A phenylalanine on one helix of this bacterial protein tyrosine phosphatase sits in a hydrophobic patch bordered by charged side chains. Our starting nanobody is modelled against that patch.

Target: MSTEPKIRILYLCTGNSCRSQMAEAWTNHLKGHLIEARSAGVTPHGLDPGAVKAMAEAGLDISGQSSKDVDTLEHLEFDYVITLCDNAQRACPVFPAKTRVLHLPFDDPPRLAASARTEEEAMMHYRRVRDEIKAFVEKLPEVLTRDE

Starting nanobody: EVQLVESGGGLVQPGGSLRLSCAASGRISDFLIMAWYRQAPGKGRELVAGISFGGGGEYADSVKGRFTISRDNAKNTLYLQMNSLRPEDTAVYYCAADEGLVEVVGGDWVENPRYWGQGTLVTVSS

In silico complex, binder last:
Amino acid sequence: MSTEPKIRILYLCTGNSCRSQMAEAWTNHLKGHLIEARSAGVTPHGLDPGAVKAMAEAGLDISGQSSKDVDTLEHLEFDYVITLCDNAQRACPVFPAKTRVLHLPFDDPPRLAASARTEEEAMMHYRRVRDEIKAFVEKLPEVLTRDE
Amino acid sequence: EVQLVESGGGLVQPGGSLRLSCAASGRISDFLIMAWYRQAPGKGRELVAGISFGGGGEYADSVKGRFTISRDNAKNTLYLQMNSLRPEDTAVYYCAADEGLVEVVGGDWVENPRYWGQGTLVTVSS
């Protein structure tokens, strides 16, 4: 068992419905031995069923994860906050000076899916962003610092 | 060795358009961020537009609605489409990239990317 504490990451988006939920799940699944990941929103509005379906197709059950306000996590300490959309970056609360706030926006699958003509076309947006987030998570933790 | 080479600069009249390109010696898919900066004569270097691994673009207020940043992994190239050009856009434009994330404060990048091109001159004049 490692004696080093895990890196604590908060993924922040507007609704905490899709992108941040995917990032939390991928990070804990692929890097859980090094990283403890959480997610939150600035204006949460529930877990997206498309996100649940897309992650299940990849073998991860996120149906037990919750959409939650970032203010409910103010008692926790994070090493990194990663904002996943422009609204979350703009509305991001102030964190302690030791916490690095980083920004890596991804496309918004629920918004893209709203203009889809079929369920298959809608799900293609979720799957693409799911896989892009996975690819980013595979680069953790090295990409969090400039001096690696 | 990462090398970034800009092209597409030139002289254009106000209201005109230019498209800048940045070719990379390595794979641009390895960069988490890429960006365009500019430096006008006698002024400091400023961020014009940034783009992330996930395709999200950010823009300086002075160029929003006129400039579009994009990247094409198949051509290994970063682009800046500049429309409705103004004399104030006259500057040397630089391509920049980083394999890691950069820190932000209040929406502003507070760290410079690690890799830089040599620049391409854009002159907007009658």

All structures and binding changes here come from computer prediction, with nothing measured at the bench. Numbering runs sequentially along each chain, without an antibody scheme.

That phenylalanine is the target's Phe136, and all three binder loops reach it: CDR1 through Leu32, CDR2 through Phe53 and CDR3 through Leu101. Each candidate is built on and compared with the best design so far.

## Candidate 1: Gly56→Arg + Leu101→Val + Gly107→Ser

The binder's Leu101 rests on target Leu102, Leu104 and Phe136, while the glycines graze target Pro105 and Gln89. These mutations are expected to lower affinity sharply. No reliable pose emerges, so contacts cannot tell us which is responsible.

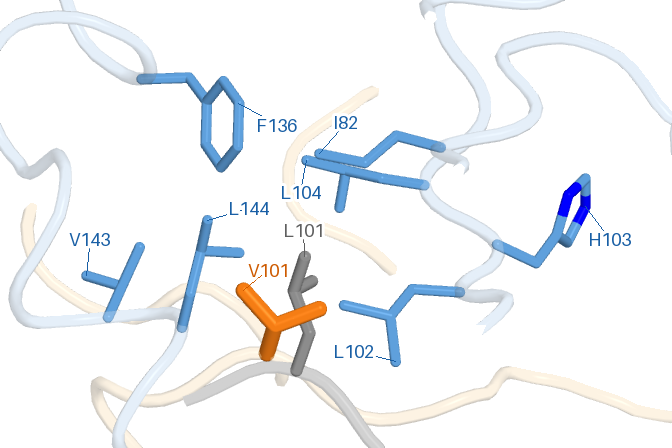
Leu101→Val near target Leu102, Leu104 and Phe136, with the old side chain gray, the new one orange and target residues blue. Each close-up shows one of several predicted models, with close polar atoms joined by dashes; the text follows the consensus of the predictions, so the two can differ.

## Candidate 2: Leu32→Glu + Glu103→Ile + Arg114→Tyr

Binder Leu32 lies against target Phe136, Lys139 and Val143. In CDR3, Glu103 forms a salt bridge with target Arg100, and Arg114 sits near target Arg146. Here's my read of the prediction: probably a large loss in affinity. The nanobody cannot be placed with confidence. Putting charge on a hydrophobic patch and removing a salt bridge are both plausible causes.

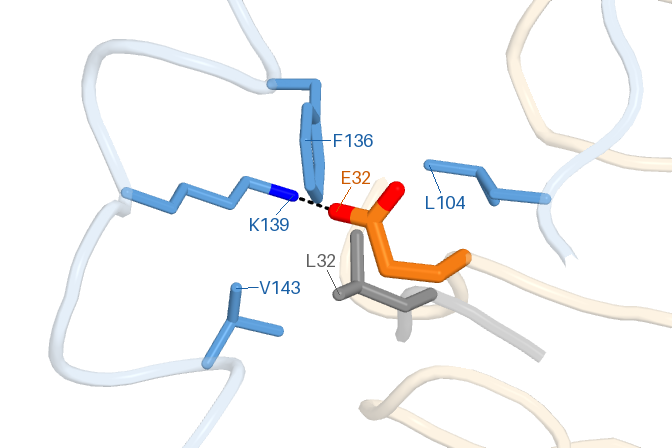
Leu32→Glu beside target Phe136, Lys139 and Val143.

## Candidate 3: Leu101→Val

This time only the binder leucine spanning target Leu102, Leu104 and Phe136 changes. The variant is predicted to bind worse. Valine keeps target Leu102 and a backbone hydrogen bond to Val143 but loses Leu104 and Phe136, probably because it is too short. The loss is milder than in candidate 1, suggesting that the glycine mutations added a cost there.

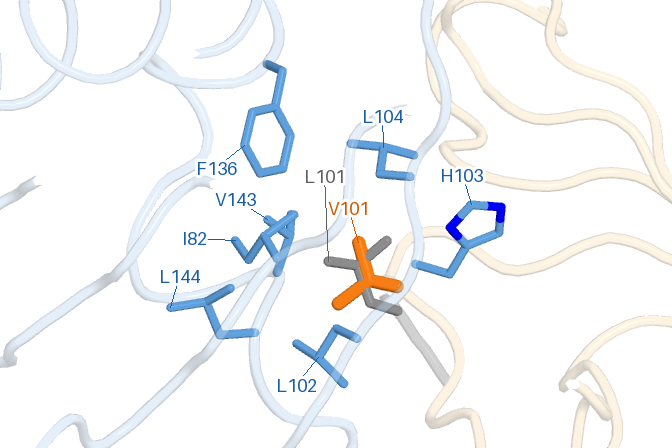
Leu101→Val among target Leu102, Leu104, Phe136 and Val143.

## Candidate 4: Asp108→Arg + Pro113→Trp

In CDR3, Asp108 has no lasting target contact, and Pro113 only brushes target Arg146. The predicted effect on binding is strongly favorable, and both mutations carry forward.

Arg108 merely grazes target Gln89 and Trp113 finds no steady partner, so their contacts don't explain the gain. Elsewhere, binder Phe53 trades target Ala135 and Lys139 for Phe106 and Glu132, and binder Glu58 gains a hydrogen bond to the backbone of target Asp86. The nanobody may be settling differently.

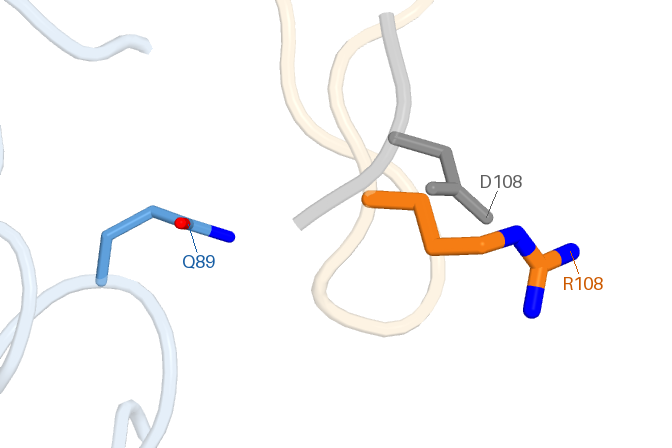
Asp108→Arg near target Gln89.

## Candidate 5: Ser52→Trp + Gly55→Tyr + Trp109→His

Binder Ser52 hydrogen-bonds to the backbone of target Pro105, Gly55 skims target Asp107, and Trp109 leans on target His103. Together, the mutations are expected to lower affinity substantially. Trp52 keeps serine's packing but loses its hydrogen bond, Tyr55 reaches target Glu132, and His109 hardly meets target His103. The lost bond and looser histidine contact may outweigh the addition.

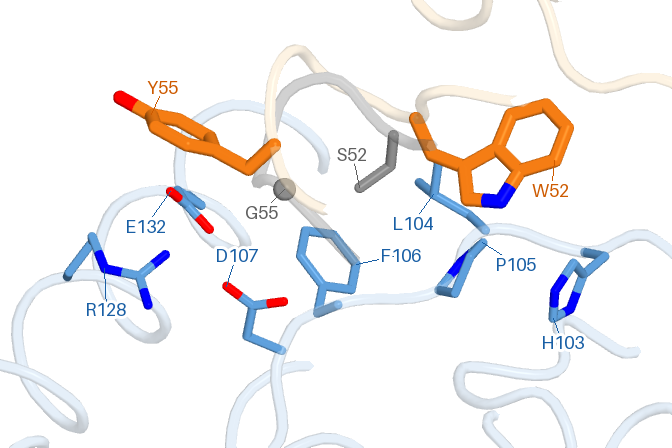
Ser52→Trp + Gly55→Tyr near target Leu104, Pro105, Asp107 and Glu132.

## Candidate 6: Leu32→Ser + Phe53→Lys

Both binder residues press against target Phe136, with Phe53 also meeting target Phe106 and Glu132. The prediction reads as a probable steep loss in affinity. There is no dependable pose to inspect, but two polar replacements would plausibly cover this aromatic surface poorly.

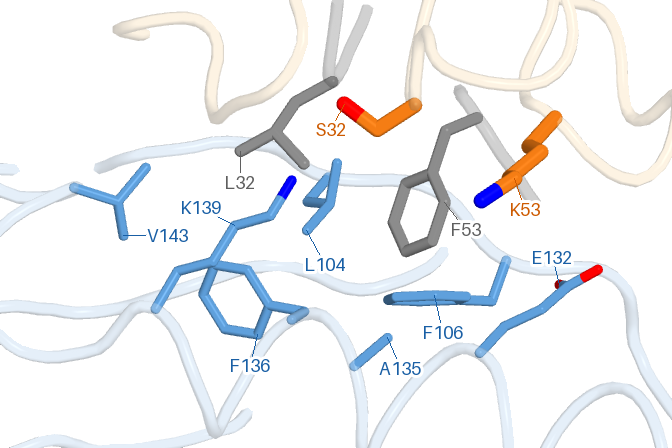
Leu32→Ser + Phe53→Lys around target Phe106, Phe136 and Val143.

## Candidate 7: Leu101→Arg + Asn112→Leu

Binder Leu101 nestles among target residues including Ile82, Leu104 and Phe136, while the backbone of binder Asn112 hydrogen-bonds to target Arg146. This variant is predicted to bind far worse. Its placement is uncertain. Arginine's charge seems ill suited to that oily pocket, though the second mutation may also contribute.

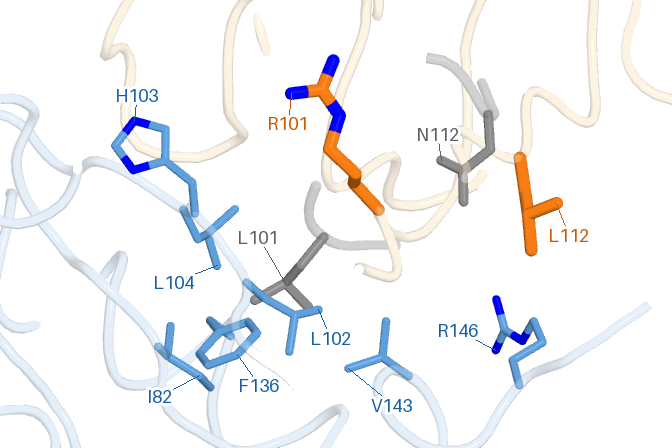
Leu101→Arg + Asn112→Leu with target Ile82, Leu104, Phe136 and Arg146.

## Candidate 8: Leu32→Phe + Val104→Thr

Binder Leu32 touches target Phe136, Lys139 and Val143. Binder Val104 contacts target Gln89 and Val101, pairing backbones with the latter. The computed effect on binding is strongly detrimental.

Phe32 keeps leucine's partners and adds target Leu104, but binder Phe53 loses both target phenylalanines. Thr104 gains a hydrogen bond to target Val101 and gives up its packing. Crowding by the ring or threonine's polarity could be to blame.

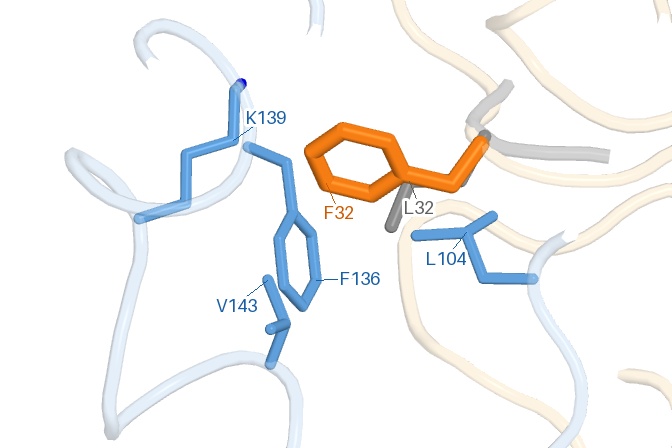
Leu32→Phe beside target Leu104, Phe136, Lys139 and Val143.

## Candidate 9: Asn112→Gln

Binder Asn112 contacts target Arg146 through its backbone. Lengthening the side chain by one carbon is expected to lower affinity markedly. The backbone bond survives, so the local contact offers no explanation. Binder Glu58 loses contacts with target Asp86, His103 and Pro105, and binder Arg114 approaches the like-charged Arg146, hinting at a wider shift.

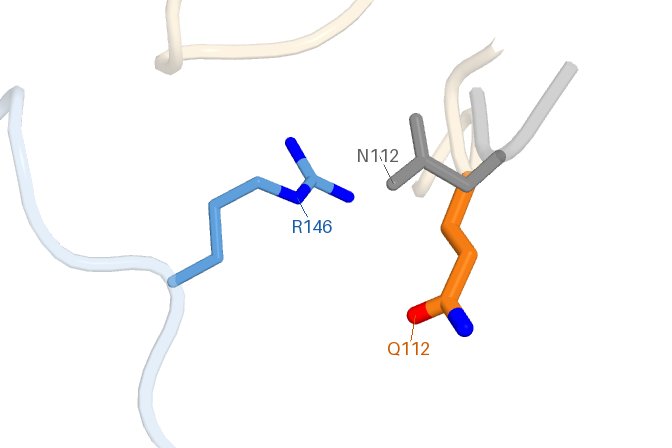
Asn112→Gln near target Arg146.

## Candidate 10: Gly57→Ala

Gly57 in CDR2 just brushes target Asp107. My read of the prediction: probably a gain in affinity, and the mutation carries forward. Alanine makes no consistent target contact. It might stiffen the loop, but the contacts leave the gain unexplained.

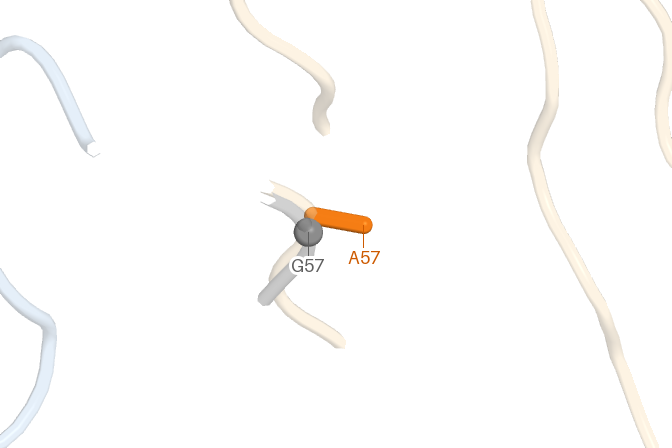
Gly57→Ala, with no target residue close enough to draw.

## Candidate 11: Leu32→Ile + Gly56→Thr + Gly100→His

Binder Leu32 covers target Leu104, Phe136, Lys139 and Val143. Gly56 skims the target's Pro105–Asp107 loop, and Gly100 grazes target Val143 and Arg146. This variant is predicted to bind better and becomes the best design so far.

Thr56 fits against the loop and hydrogen-bonds to Asp107's side chain and backbone. His100 lies along target Val143, Thr145 and Arg146, while Ile32 lets go of Phe136. Filling space beside the former glycines may help, although no mutation is isolated here.

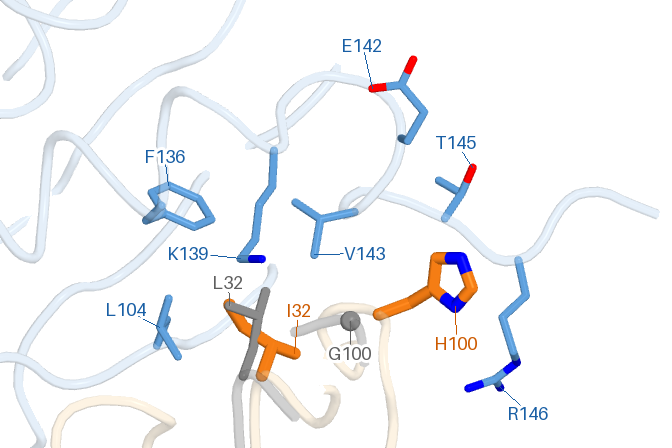
Leu32→Ile + Gly100→His near target Lys139, Val143, Thr145 and Arg146.

## Candidate 12: Ile32→Glu + Gly107→Asn

Binder Ile32 rests on target Leu104, Lys139 and Val143, while Gly107 lightly touches target Gln89 and Arg90. The modelled effect on binding is detrimental.

Glu32 forms a salt bridge with Lys139, and Asn107 engages Gln89 and Arg90. However, binder Phe53 loses target Leu104, Phe106 and Phe136. The polar gains apparently fail to repay the lost hydrophobic contact.

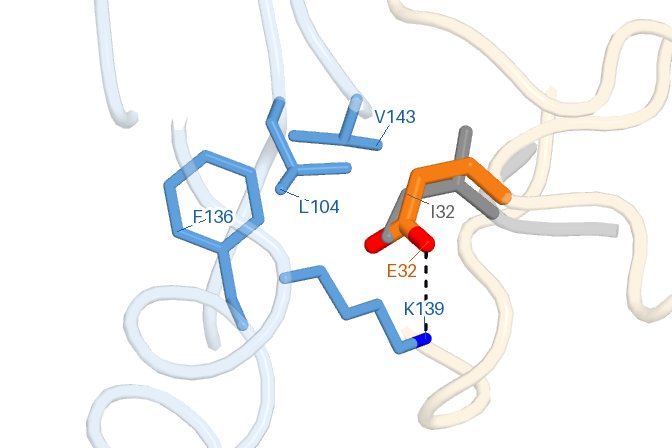
Ile32→Glu beside target Leu104, Lys139 and Val143.

## Candidate 13: Gly54→Ser + Arg114→Tyr

Binder Gly54 grazes target Glu132, and Arg114 lies against target Arg146. These mutations are expected to leave affinity about the same. Ser54 meets Glu132 more fully, and Tyr114 touches Arg146 without the like charge, suggesting that repulsion there costs little.

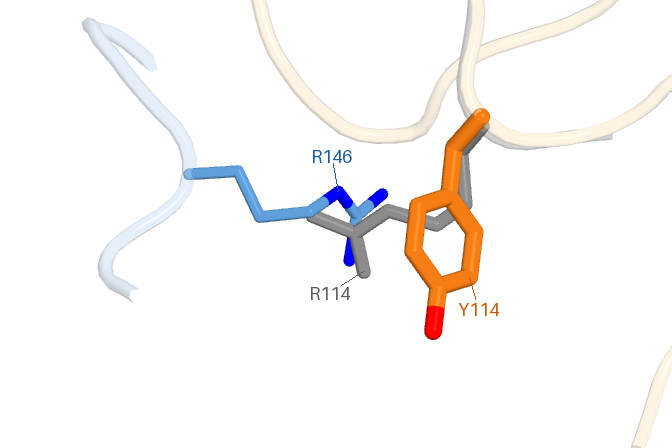
Arg114→Tyr next to target Arg146.

## Candidate 14: Val104→Ile

Binder Val104 sits against target Gln89 and the Val101–His103 strand. Going by the prediction, there is probably no real difference in affinity. Isoleucine preserves the backbone pairing and most of the packing, so either branched hydrophobe seems to serve.

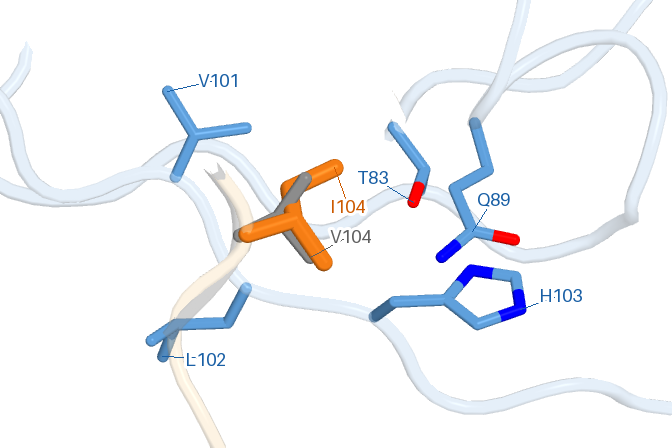
Val104→Ile alongside target Gln89, Val101 and His103.

## Candidate 15: His100→Gly + Arg114→Lys

Both binder residues touch target Arg146, and His100 also meets target Val143 and Thr145. This variant is predicted to bind much as before. Gly100 hydrogen-bonds to Arg146 through its backbone, while Lys114 has no stable contact. Histidine therefore looks dispensable, unless the mutations offset each other.

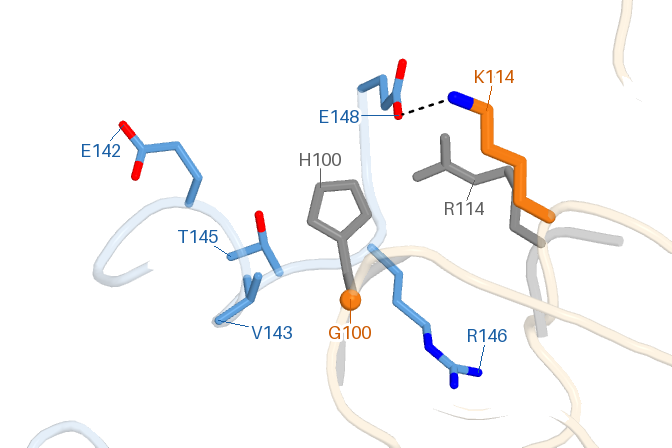
His100→Gly + Arg114→Lys near target Val143, Thr145 and Arg146.

## Candidate 16: Phe53→Arg + Leu101→Ile

Binder Phe53 and Leu101 both bear on target Leu104 and Phe136. The predicted effect on binding is severely detrimental. No trustworthy pose remains. A charge replacing the ring is a likely problem, and isoleucine's different branching may be another.

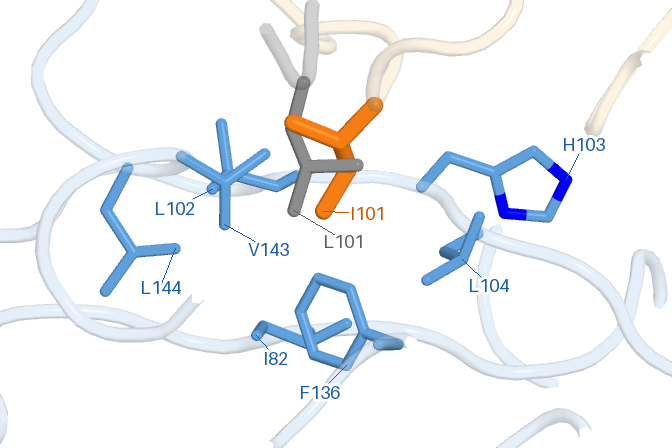
Leu101→Ile among target Ile82, Leu102, Leu104 and Phe136.

## What this target wants

Candidate 11 is the best overall and is predicted to bind far better than the start. It carries Leu32→Ile + Gly56→Thr + Gly57→Ala + Gly100→His + Asp108→Arg + Pro113→Trp.

Final nanobody: EVQLVESGGGLVQPGGSLRLSCAASGRISDFIIMAWYRQAPGKGRELVAGISFGGTAEYADSVKGRFTISRDNAKNTLYLQMNSLRPEDTAVYYCAADEHLVEVVGGRWVENWRYWGQGTLVTVSS

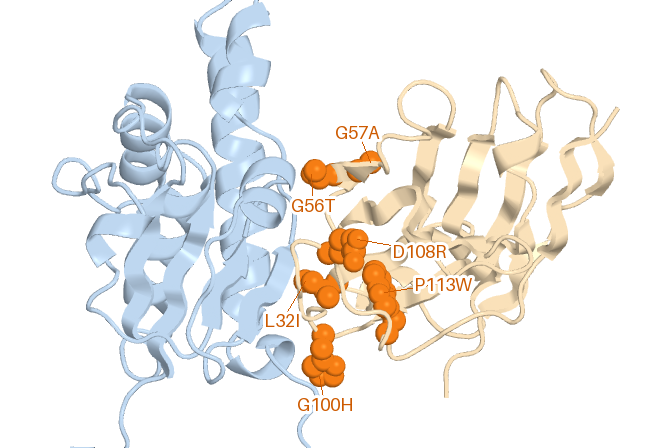
The final complex, with the target pale blue, the binder pale orange and side chains that differ from the start as orange spheres.

The predictions favor hydrophobic cover around target Leu104 and Phe136: leucine at binder position 101, phenylalanine at 53, and leucine or isoleucine at 32. Only position 101 is tested alone, but every candidate placing a charge at any of the three fares worse, even with a new salt bridge.

Around that core, they favor the binder's small, hydrogen-bonding Ser52 and Thr56 against the target's Pro105–Asp107 loop, with binder Trp109 and a valine or isoleucine at 104 along the adjoining strand. They also favor keeping binder Asn112, Ala57 and the Arg108 and Trp113 pair, for reasons direct contacts don't reveal. Binder positions 54, 100 and 114 appear more forgiving. The main things to avoid are shortening Leu101, making the core polar and, more tentatively, adding bulky rings at binder positions 32 or 52.